# Fitting an antibody to an acidic loop on a DUF4397 protein

An aspartate, the last of three consecutive acidic residues, marks a strongly charged loop on the target, a DUF4397 domain-containing protein from Eubacteriales. The binder in this study was an antibody Fv, with residues numbered sequentially along each chain. All structures were computed, as was every verdict on whether an edit strengthened, weakened or preserved binding; nothing was measured.

Target sequence: MANYSTVYGIVGSVTPFYTTVSDHSCSLLISVNTQTMGQINFVVSPQTFVLEQHTFGQGEPIIGIYDTSVPVPLIYPPQYQAVVLAQNTFGYRAALNYFDEDLLSVDQTMKLNIPSDGSTQVLLVNGQNFAYNPGDHYLFILYMSDSMNPSTEVTPQKIIVFCNSDE

Starting heavy and light chains: VH: EVQLQQSGAELVKPGASVKLSCTASGFTFTRTYMHWVKQRPEQGLEWIGRIQPGAGETKYDPKFQGKATITADTSSNAAYLQLSSLTSEDTAVYFCARGSRLDDYWGQGTLVTVSS VL: DIVLTQSPASLAVSLGQRATISCRASESLVKEEIVKLHWYQQKPGQPPKLLIYRGSILASGIPTRFSGSGSRTDFTLTINPVEADDVATYYCQQNLNGRSAFGGGTKLEIK

A model of the two together, with the target as the first chain:
């Protein structure tokens, strides 16, 4: 079972990330300065989903998501494999979780509301519109902190649907 | 504010067809599932099938293949159940319901009476 | 096709006692750690009302004397203590893989 954690911070540096067996790399190391965890590093691989294919630079607000079930090196600063990266110019909050067909998260902490007025974008990972019920998928959601006011119900600005392998 | 309003009771003859409606409001009709459920007098609940209105994709219980046809009209936010070749066994209350669990909201039910 | 076998068909219980209703599925009702078995109460002339979802989670506004338990294929609805307002028919329902089915129902009466 995959469990994801969200990190909010400011990009400190963006540098190449090398393996011990190659002198060039398709991976990056992005340092992130956080208020609560100090400095952390994200390894950004070809498998990392980057919202809107944004290119990060020093000083940009960033959201990063990593899988907490994956072992991490015991090094400082902490180093995580990035699953999702997103620019956070507007101070959004984010989550990556599995939602059932009623849009209730598997841990039952969050239920998604998708208004009929079209104010929530529902997209595939390739940026195309997804016109169907996004439930029964892993979803990356982007929402304002005030959209979760004392209940578990959230009205996100954006939902990214991570389709199952048989789709 | 979510509402499912079902059409009124029907009195129909054996061999005829009937089309029931369920009009939805207060939610995104194209991104939900709409279900139909049959309940004969003093009998249990039988799931007929469901539609995903945005795609028009349907699934049916095998017992209702050829008997029931579920459609939706996204411009009027309505789901429909058509029953063909009616017999006395089709005399029942028919419910529509929203959601995958049938757990969000149910319509009030529509009585169909098949009588000679 | 997933078959739900619900037992007993009817049940008479004294006020203040425990009622236990069983539902057994022909195959596992768990997908991505989500249990796809739910319990409904229906009183005459009314649509069904959700009691328990995902096997064990109490629906909003339902008293704690209702509880659900079970695993994979074998599920139980418990009412303890039974009150007069609980006279109704109870159904289990599964919604695995975009389909649905109901159990045969259990009519609860007061002795």
């Amino acid at each position: 079972m995959a469990n994801y954690s969200t990190v909010y911070g400011i990009v400190g540096s963006v540098t190449p990330f090398y393996t011990t067996v190659s002198d060039h790399s398709c991976s990056l190391l992005i340092s992130v300065n956080t208020q609560t965890m100090g400095q952390i590093n994200f390894v950004v691989s070809p498998q990392t989903f980057v919202l809107e294919q944004h290119t990060f630079g020093q000083g940009e607000p960033i959201i990063g998501i990593y899988d907490t079930s994956v072992p991490v090196p015991l090094i400082y600063p902490p180093q995580y494999q990035a699953v999702v990266l997103a620019q956070n110019t507007f101070g959004y909050r984010a989550a990556l979780n599995y939602f059932d067909e009623d849009l209730l998260s598997v841990d039952q902490t969050m239920k998604l509301n998708i208004p009929s007025d079209g104010s929530t974008q529902v997209l595939l990972v390739n940026g195309q519109n997804f016109a169907y019920n996004p439930g029964d998928h892993y979803l990356f959601i982007l929402y304002m902190s005030d959209s979760m006011n004392p209940s578990t119900e959230v009205t996100p600005q954006k939902i990214i649907v991570f389709c199952n392998s048989d789709e | 504010e979510v509402q499912l309003q079902q059409s009124g009771a029907e009195l129909v003859k054996p061999g005829a067809s009937v089309k029931l409606s369920c009009t939805a409001s207060g939610f995104t009709f194209t991104r939900t599932y709409m279900h139909w459920v049959k309940q004969r007098p003093e009998q249990g609940l039988e799931w007929i099938g469901r539609i995903q209105p945005g795609a028009g994709e349907t699934k049916y219980d095998p017992k209702f293949q050829g008997k029931a046809t579920i459609t939706a009209d996204t411009s009027s936010n309505a789901a429909y159940l058509q029953l063909s070749s009616l017999t006395s066994e089709d005399t029942a209350v028919y419910f529509c319901a929203r959601g995958s669990r049938l757990d969000d909201y149910w319509g009030q039910g529509t009585l169909v009476t098949v009588s000679s | 096709d997933i078959v739900l076998t619900q037992s007993p068909a009817s049940l008479a219980v004294s006020l203040g006692q425990r009622a236990t209703i069983s539902c057994r599925a022909s195959e596992s009702l768990v997908k991505e750690e989500i249990v796809k078995l739910h319990w409904y109460q229906q009183k005459p002339g009314q649509p069904p009302k959700l009691l328990i979802y995902r096997g064990s989670i109490l629906a909003s506004g339902i008293p704690t004397r209702f509880s659900g338990s079970g695993s994979r294929t074998d599920f139980t609805l418990t009412i303890n203590p039974v009150e007069a307002d609980d006279v109704a028919t109870y159904y289990c329902q599964q919604n695995l893989n975009g389909r649905s089915a109901f159990g045969g129902g259990t009519k609860l009466e007061i002795k």

Each design was compared with the baseline, the best design up to that point. The starting antibody, which could not be placed reliably on the target, was the first baseline.

## Heavy-chain Y33K

Heavy-chain Tyr33, in CDR-H1, became lysine; its original contacts were unknown. The edit was predicted to be harmful and was dropped. The antibody still had no dependable position, so the structure offered no explanation.

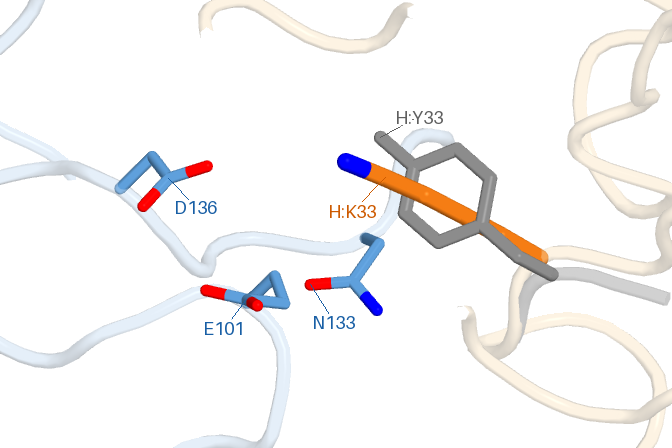
Heavy-chain Y33K near target Glu101, Asn133 and Asp136, with the old side chain gray, the new one orange and target residues blue. The close-ups each come from a single predicted structure, whose polar contacts are dashed; the description keeps to bonds found in a majority of the models.

## Heavy-chain T28S/R31Y/Y33K

The lysine edit was next combined with replacements of heavy-chain Thr28 and Arg31, also in CDR-H1 and also without known contacts. This design was a far better predicted binder and became the baseline.

A defined interface appeared. Heavy-chain Tyr31 lay against target Ile114, Val122 and Pro134, and its backbone hydrogen-bonded to target Asn133. Heavy-chain Ser28 touched target Ile114, while Lys33 met target Asn133 and formed a salt bridge with target Glu101. A ring on a hydrophobic patch and a positive charge beside the acidic loop plausibly anchored the antibody together. Lysine alone had not sufficed, but the credit could not be divided further.

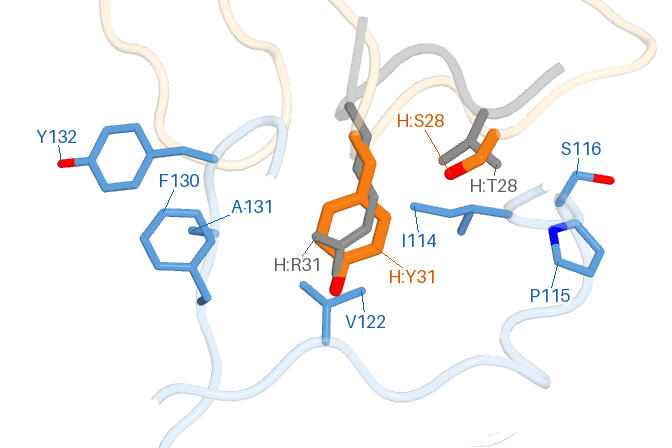
Heavy-chain R31Y and T28S with target Ile114, Pro115, Ser116, Val122 and Tyr132.

## Heavy-chain Y31L

Leucine replaced heavy-chain Tyr31, the ring covering target Ile114, Val122 and Pro134. Predicted binding became much weaker, and the tyrosine was kept. The antibody could no longer be positioned with confidence. Hydrophobicity alone was apparently insufficient: a shorter, branched side chain probably could not span the patch as a flat ring did.

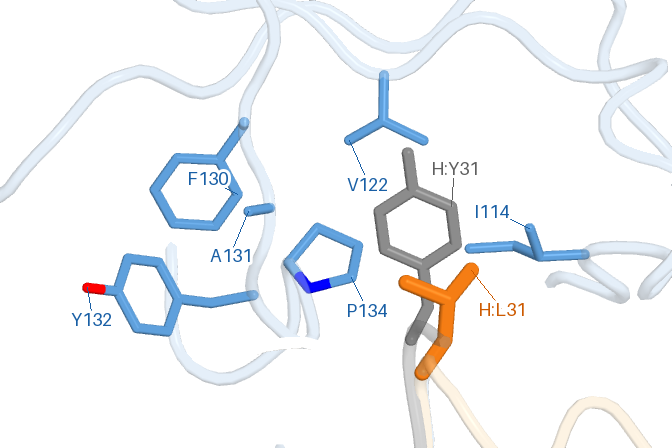
Heavy-chain Y31L with target Ile114, Val122 and Pro134.

## Heavy-chain F27Y/Y31F with light-chain I34V

Heavy-chain Phe27, which grazed target Ser116, gained a hydroxyl, and Tyr31, on the hydrophobic patch, lost one. Light-chain Ile34 in CDR-L1, which touched target Tyr98, Asp100 and Val106, was shortened to valine. The combination was predicted to be very harmful and was discarded.

Heavy-chain Tyr27 remained peripheral, Phe31 no longer reached target Pro134, and light-chain Val34 lost target Asp100. A new hydrogen bond from heavy-chain Ser28 to the target Ile114 backbone did not compensate. Thinner packing in two places was a plausible cause, though the tyrosine hydroxyl was not tested alone.

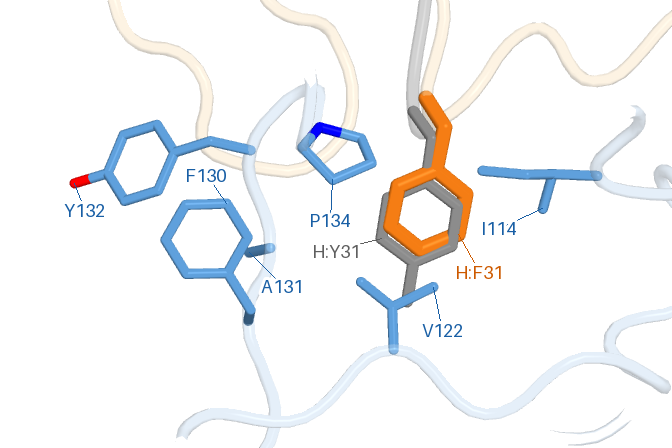
Heavy-chain Y31F with target Ile114, Val122 and Pro134.

## Light-chain V35T/K36R

In CDR-L1, light-chain Val35 had no persistent target contact, and Lys36 formed a salt bridge with target Asp136. With threonine and arginine in their places, the antibody was predicted to bind more tightly, and both edits were carried forward.

Light-chain Thr35 stayed clear of the target, Arg36 kept the salt bridge, and Arg54 lost a packing contact with target Asp100. These contacts did not explain the gain, although arginine's broad guanidinium group can pair especially well with a carboxylate.

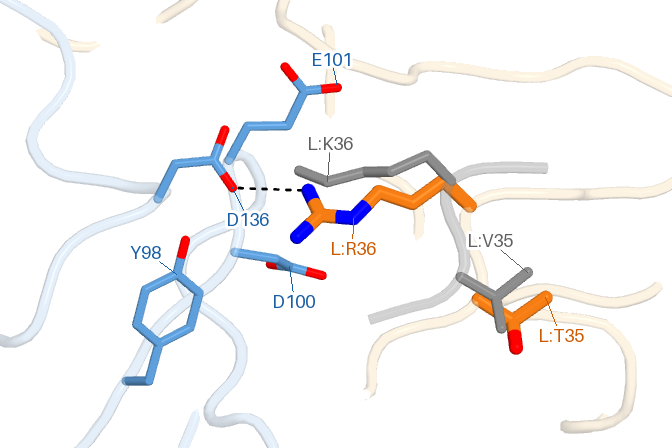
Light-chain K36R and V35T with target Tyr98, Asp100, Glu101 and Asp136.

## Heavy-chain R101Y with light-chain Y53F

Heavy-chain Arg101, in CDR-H3, rested against target Asp102 and bonded to it through its own backbone. Light-chain Tyr53, in the framework, only brushed target Leu104. Changing them to tyrosine and phenylalanine was predicted to be helpful, giving a new baseline.

Heavy-chain Tyr101 preserved the Asp102 contacts and added packing and a hydrogen bond to target Asp100. Light-chain Phe53 settled against target Leu104, a natural partner for a nonpolar ring. Either edit could have supplied the gain. The arginine had formed no salt bridge despite its acidic surroundings, so its charge may have been worth little there.

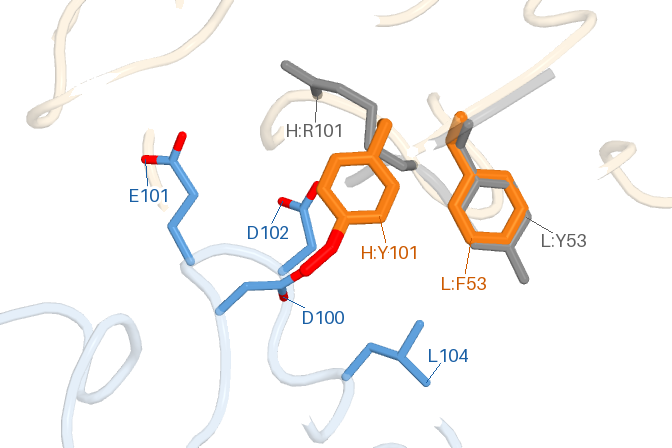
Heavy-chain R101Y and light-chain Y53F with target Asp100, Asp102 and Leu104.

## Light-chain E32N/R36M

Light-chain Glu32, lying against target Met1 and Tyr98, became asparagine, and Arg36, the partner of target Asp136, became methionine. The result was a poorer predicted binder, so the baseline stood.

Light-chain Asn32 retained both contacts and added a hydrogen bond to target Tyr98, but Met36 made no lasting contact. Loss of the salt bridge was the likelier cause, since methionine offers length without charge.

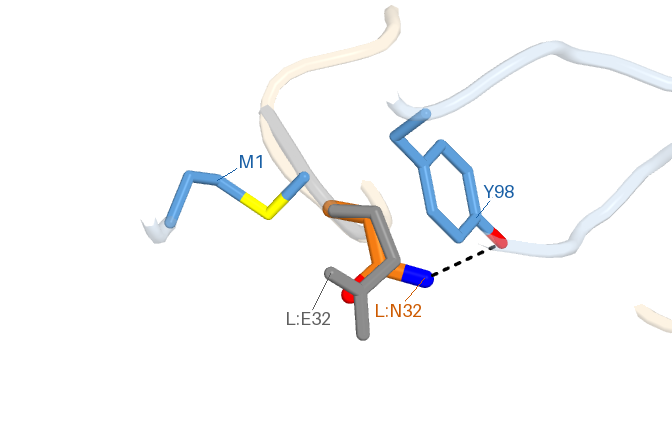
Light-chain E32N with target Met1 and Tyr98.

## Heavy-chain G99R

Arginine replaced heavy-chain Gly99, a CDR-H3 residue in marginal contact with target Asp102. This single edit was predicted to be severely harmful and was rejected.

The arginine formed no salt bridge, and its surroundings shifted. Heavy-chain Tyr101 and light-chain Phe53 gained packing, but hydrogen bonds were lost from heavy-chain Ser28, Ser100 and Tyr101 to target Ile114, Asp102 and Asp100, respectively. The added bulk probably distorted the loop's fit.

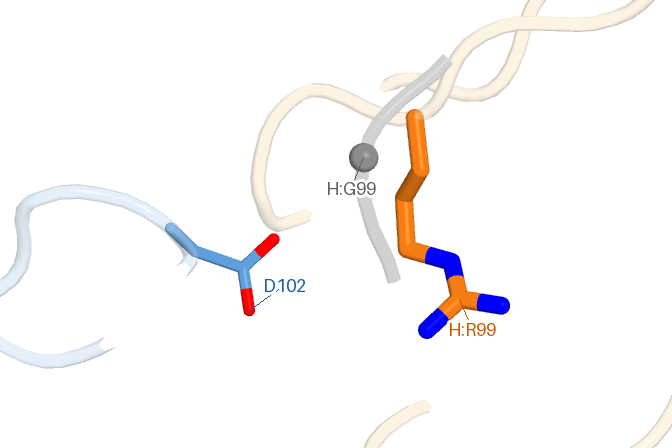
Heavy-chain G99R with target Asp102.

## Heavy-chain S28I/K33F

Heavy-chain Ser28 by now both touched target Ile114 and shared a backbone-to-backbone hydrogen bond with it, while Lys33 touched target Asn133 and paired with target Glu101. With isoleucine and phenylalanine substituted, the design was predicted to bind far more weakly and was set aside.

No reliable placement remained. Phenylalanine could not supply the salt bridge, and isoleucine may have crowded the backbone pairing, but this design could not separate the two effects.

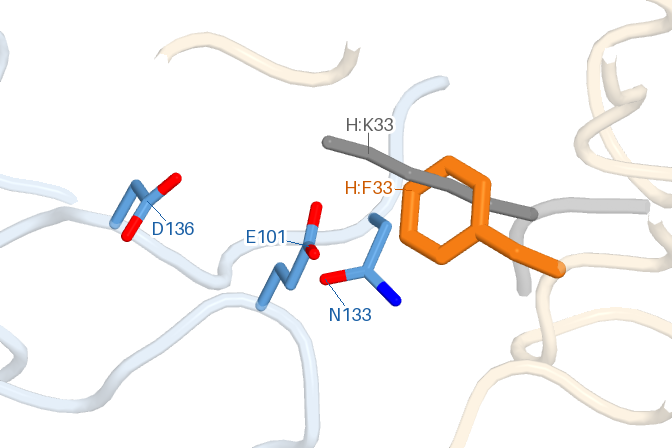
Heavy-chain K33F near target Glu101, Asn133 and Asp136.

## Heavy-chain T32N/L102E with light-chain N95R

Heavy-chain Thr32 skimmed target Asn133, and Leu102 in CDR-H3 nestled against target Asp102, Leu104 and Lys111. Light-chain Asn95, in CDR-L3, hydrogen-bonded to target Glu101. Their joint replacement was predicted to be harmful, and none was retained.

Heavy-chain Asn32 stayed marginal, while light-chain Arg95 formed salt bridges with target Glu101 and Asp102. Heavy-chain Glu102, however, lost all the leucine's contacts, perhaps repelled by the acidic loop, and the hydrogen bonds from heavy-chain Ser100 to target Asp102 and Tyr101 to target Asp100 disappeared. The disturbance to CDR-H3 seemingly outweighed the new ion pairs.

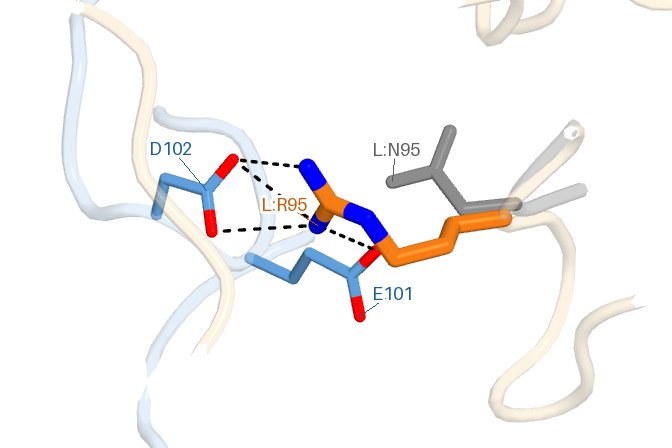
Light-chain N95R with target Glu101 and Asp102.

## Light-chain I57T

Light-chain Ile57, in CDR-L2, leaned against target Gln108 and was exchanged for threonine. The antibody was predicted to bind more tightly, and this design became the baseline.

The threonine hydrogen-bonded to Gln108, suggesting that the polar amide preferred a hydroxyl to a hydrocarbon neighbor. Light-chain Arg54 also came against Gln108, and heavy-chain Asp103 gained a salt bridge with target Lys111 and a backbone hydrogen bond to target Asp102. Part of the benefit may therefore have been indirect.

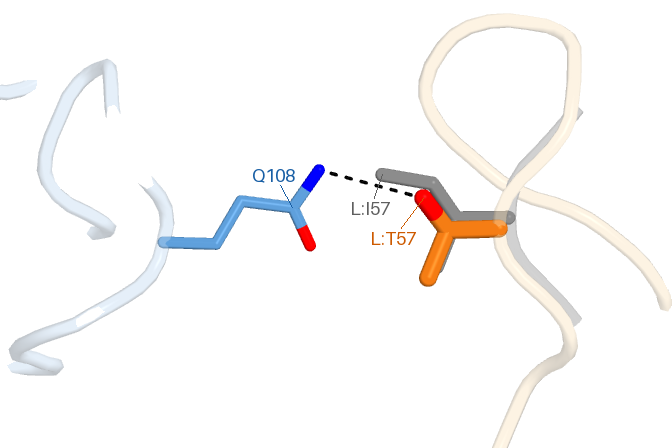
Light-chain I57T with target Gln108.

## Heavy-chain S28D with light-chain E33T

Aspartate replaced heavy-chain Ser28, the backbone partner of target Ile114, and threonine replaced light-chain Glu33, which touched target Met1. The pair made a poorer predicted binder and was not kept.

Both new residues still touched the same neighbors, and heavy-chain Ser100 gained a hydrogen bond to target Asp102. Heavy-chain Asp28 lacked the backbone bond to Ile114, however, which was the most evident candidate for the decline.

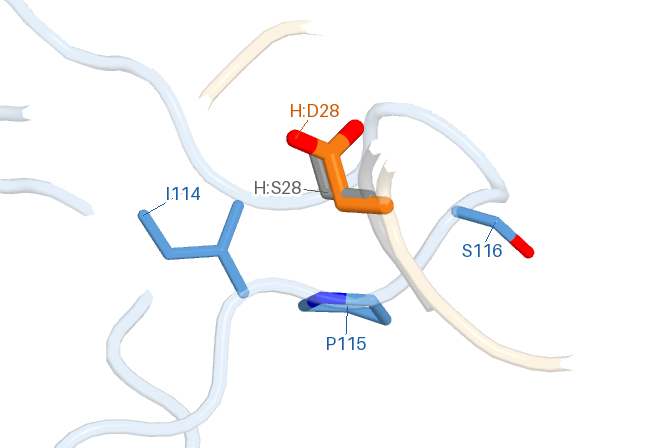
Heavy-chain S28D with target Ile114, Pro115 and Ser116.

## Heavy-chain S28R/G99S with light-chain E32L

Three residues changed together: heavy-chain Ser28 beside target Ile114, heavy-chain Gly99 at the edge of target Asp102, and light-chain Glu32 against target Met1 and Tyr98. Predicted binding fell sharply, leaving the baseline unchanged.

The antibody's position became uncertain, so no contact could be blamed. Enlarging either small heavy-chain residue might have been responsible, and the light-chain leucine could not be excluded.

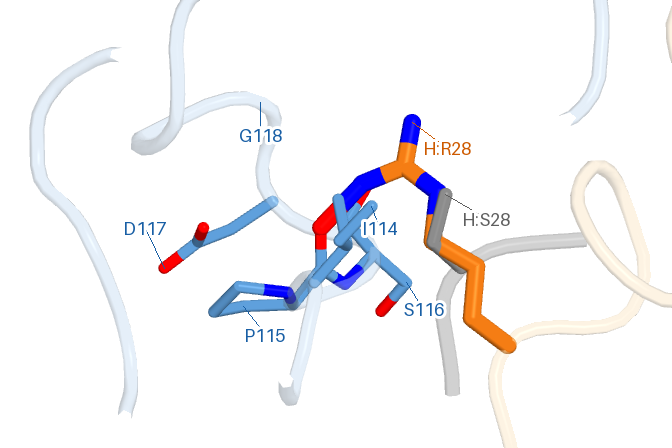
Heavy-chain S28R near target Ile114, Pro115, Ser116 and Asp117.

## Heavy-chain S28I

Isoleucine was tested alone in place of heavy-chain Ser28, whose backbone paired with target Ile114. The design was a much poorer predicted binder, and serine stayed.

Again no dependable complex emerged, so this edit could account for the S28I/K33F result without any contribution from phenylalanine. A small side chain probably let the two backbones approach closely, consistent with the aspartate and arginine designs.

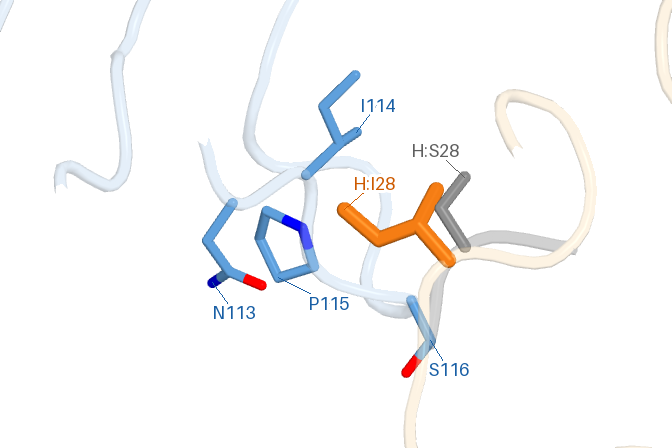
Heavy-chain S28I laid onto the baseline's pose, with target Asn113, Ile114, Pro115 and Ser116.

## Heavy-chain T32S/G54I

Heavy-chain Thr32, in light contact with target Asn133, became serine, and Gly54 in CDR-H2, just reaching target Ala131, became isoleucine. The edits were predicted to be strongly harmful and were dropped.

Heavy-chain Ser32 remained marginal and Ile54 met target Tyr132, but neighboring heavy-chain Ala55 lost both its packing and its backbone hydrogen bond with target Ala131. Heavy-chain Ser28 traded its Ile114 packing for other contacts along target residues 114 to 116. Replacing the flexible glycine probably displaced CDR-H2, although that edit was not isolated.

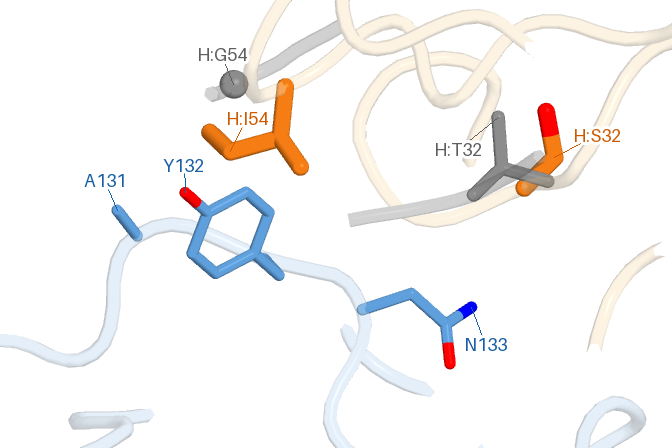
Heavy-chain G54I and T32S with target Ala131, Tyr132 and Asn133.

## The resulting antibody

The best design carried heavy-chain T28S/R31Y/Y33K/R101Y and light-chain V35T/K36R/Y53F/I57T. It was a far better predicted binder than the start, with a confidently modelled interface.

Final sequences: VH: EVQLQQSGAELVKPGASVKLSCTASGFSFTYTKMHWVKQRPEQGLEWIGRIQPGAGETKYDPKFQGKATITADTSSNAAYLQLSSLTSEDTAVYFCARGSYLDDYWGQGTLVTVSS VL: DIVLTQSPASLAVSLGQRATISCRASESLVKEEITRLHWYQQKPGQPPKLLIFRGSTLASGIPTRFSGSGSRTDFTLTINPVEADDVATYYCQQNLNGRSAFGGGTKLEIK

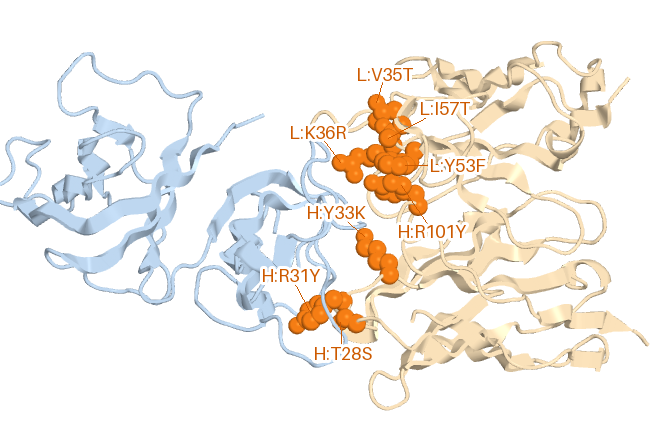
The final complex, with the target pale blue, the binder pale orange and side chains that differ from the start as orange spheres.

## What the target wants from a binder

Around the acidic loop, the predictions favored well-placed partners over added positive charge. Target Glu101 paired with heavy-chain Lys33, Asp100 with light-chain Arg54 and heavy-chain Tyr101, and nearby Asp136 with light-chain Arg36. Target Asp102 was held largely by the backbone of heavy-chain residues 100 to 103.

Elsewhere, the favored arrangement put tyrosine at heavy-chain 31 over target Ile114, Val122 and Pro134, and nonpolar side chains at heavy-chain 102 and light-chain 53 against target Leu104. Light-chain Ile34 covered target Tyr98 and Val106, and a hydroxyl at light-chain 57 suited target Gln108.

The predictions also favored keeping serine at heavy-chain 28 and glycine at heavy-chain 54 and 99, at or beside backbone hydrogen bonds. They argued against bulk at those positions, leucine at heavy-chain 31 and, less directly, an acid at heavy-chain 102 or loss of charge at light-chain 36.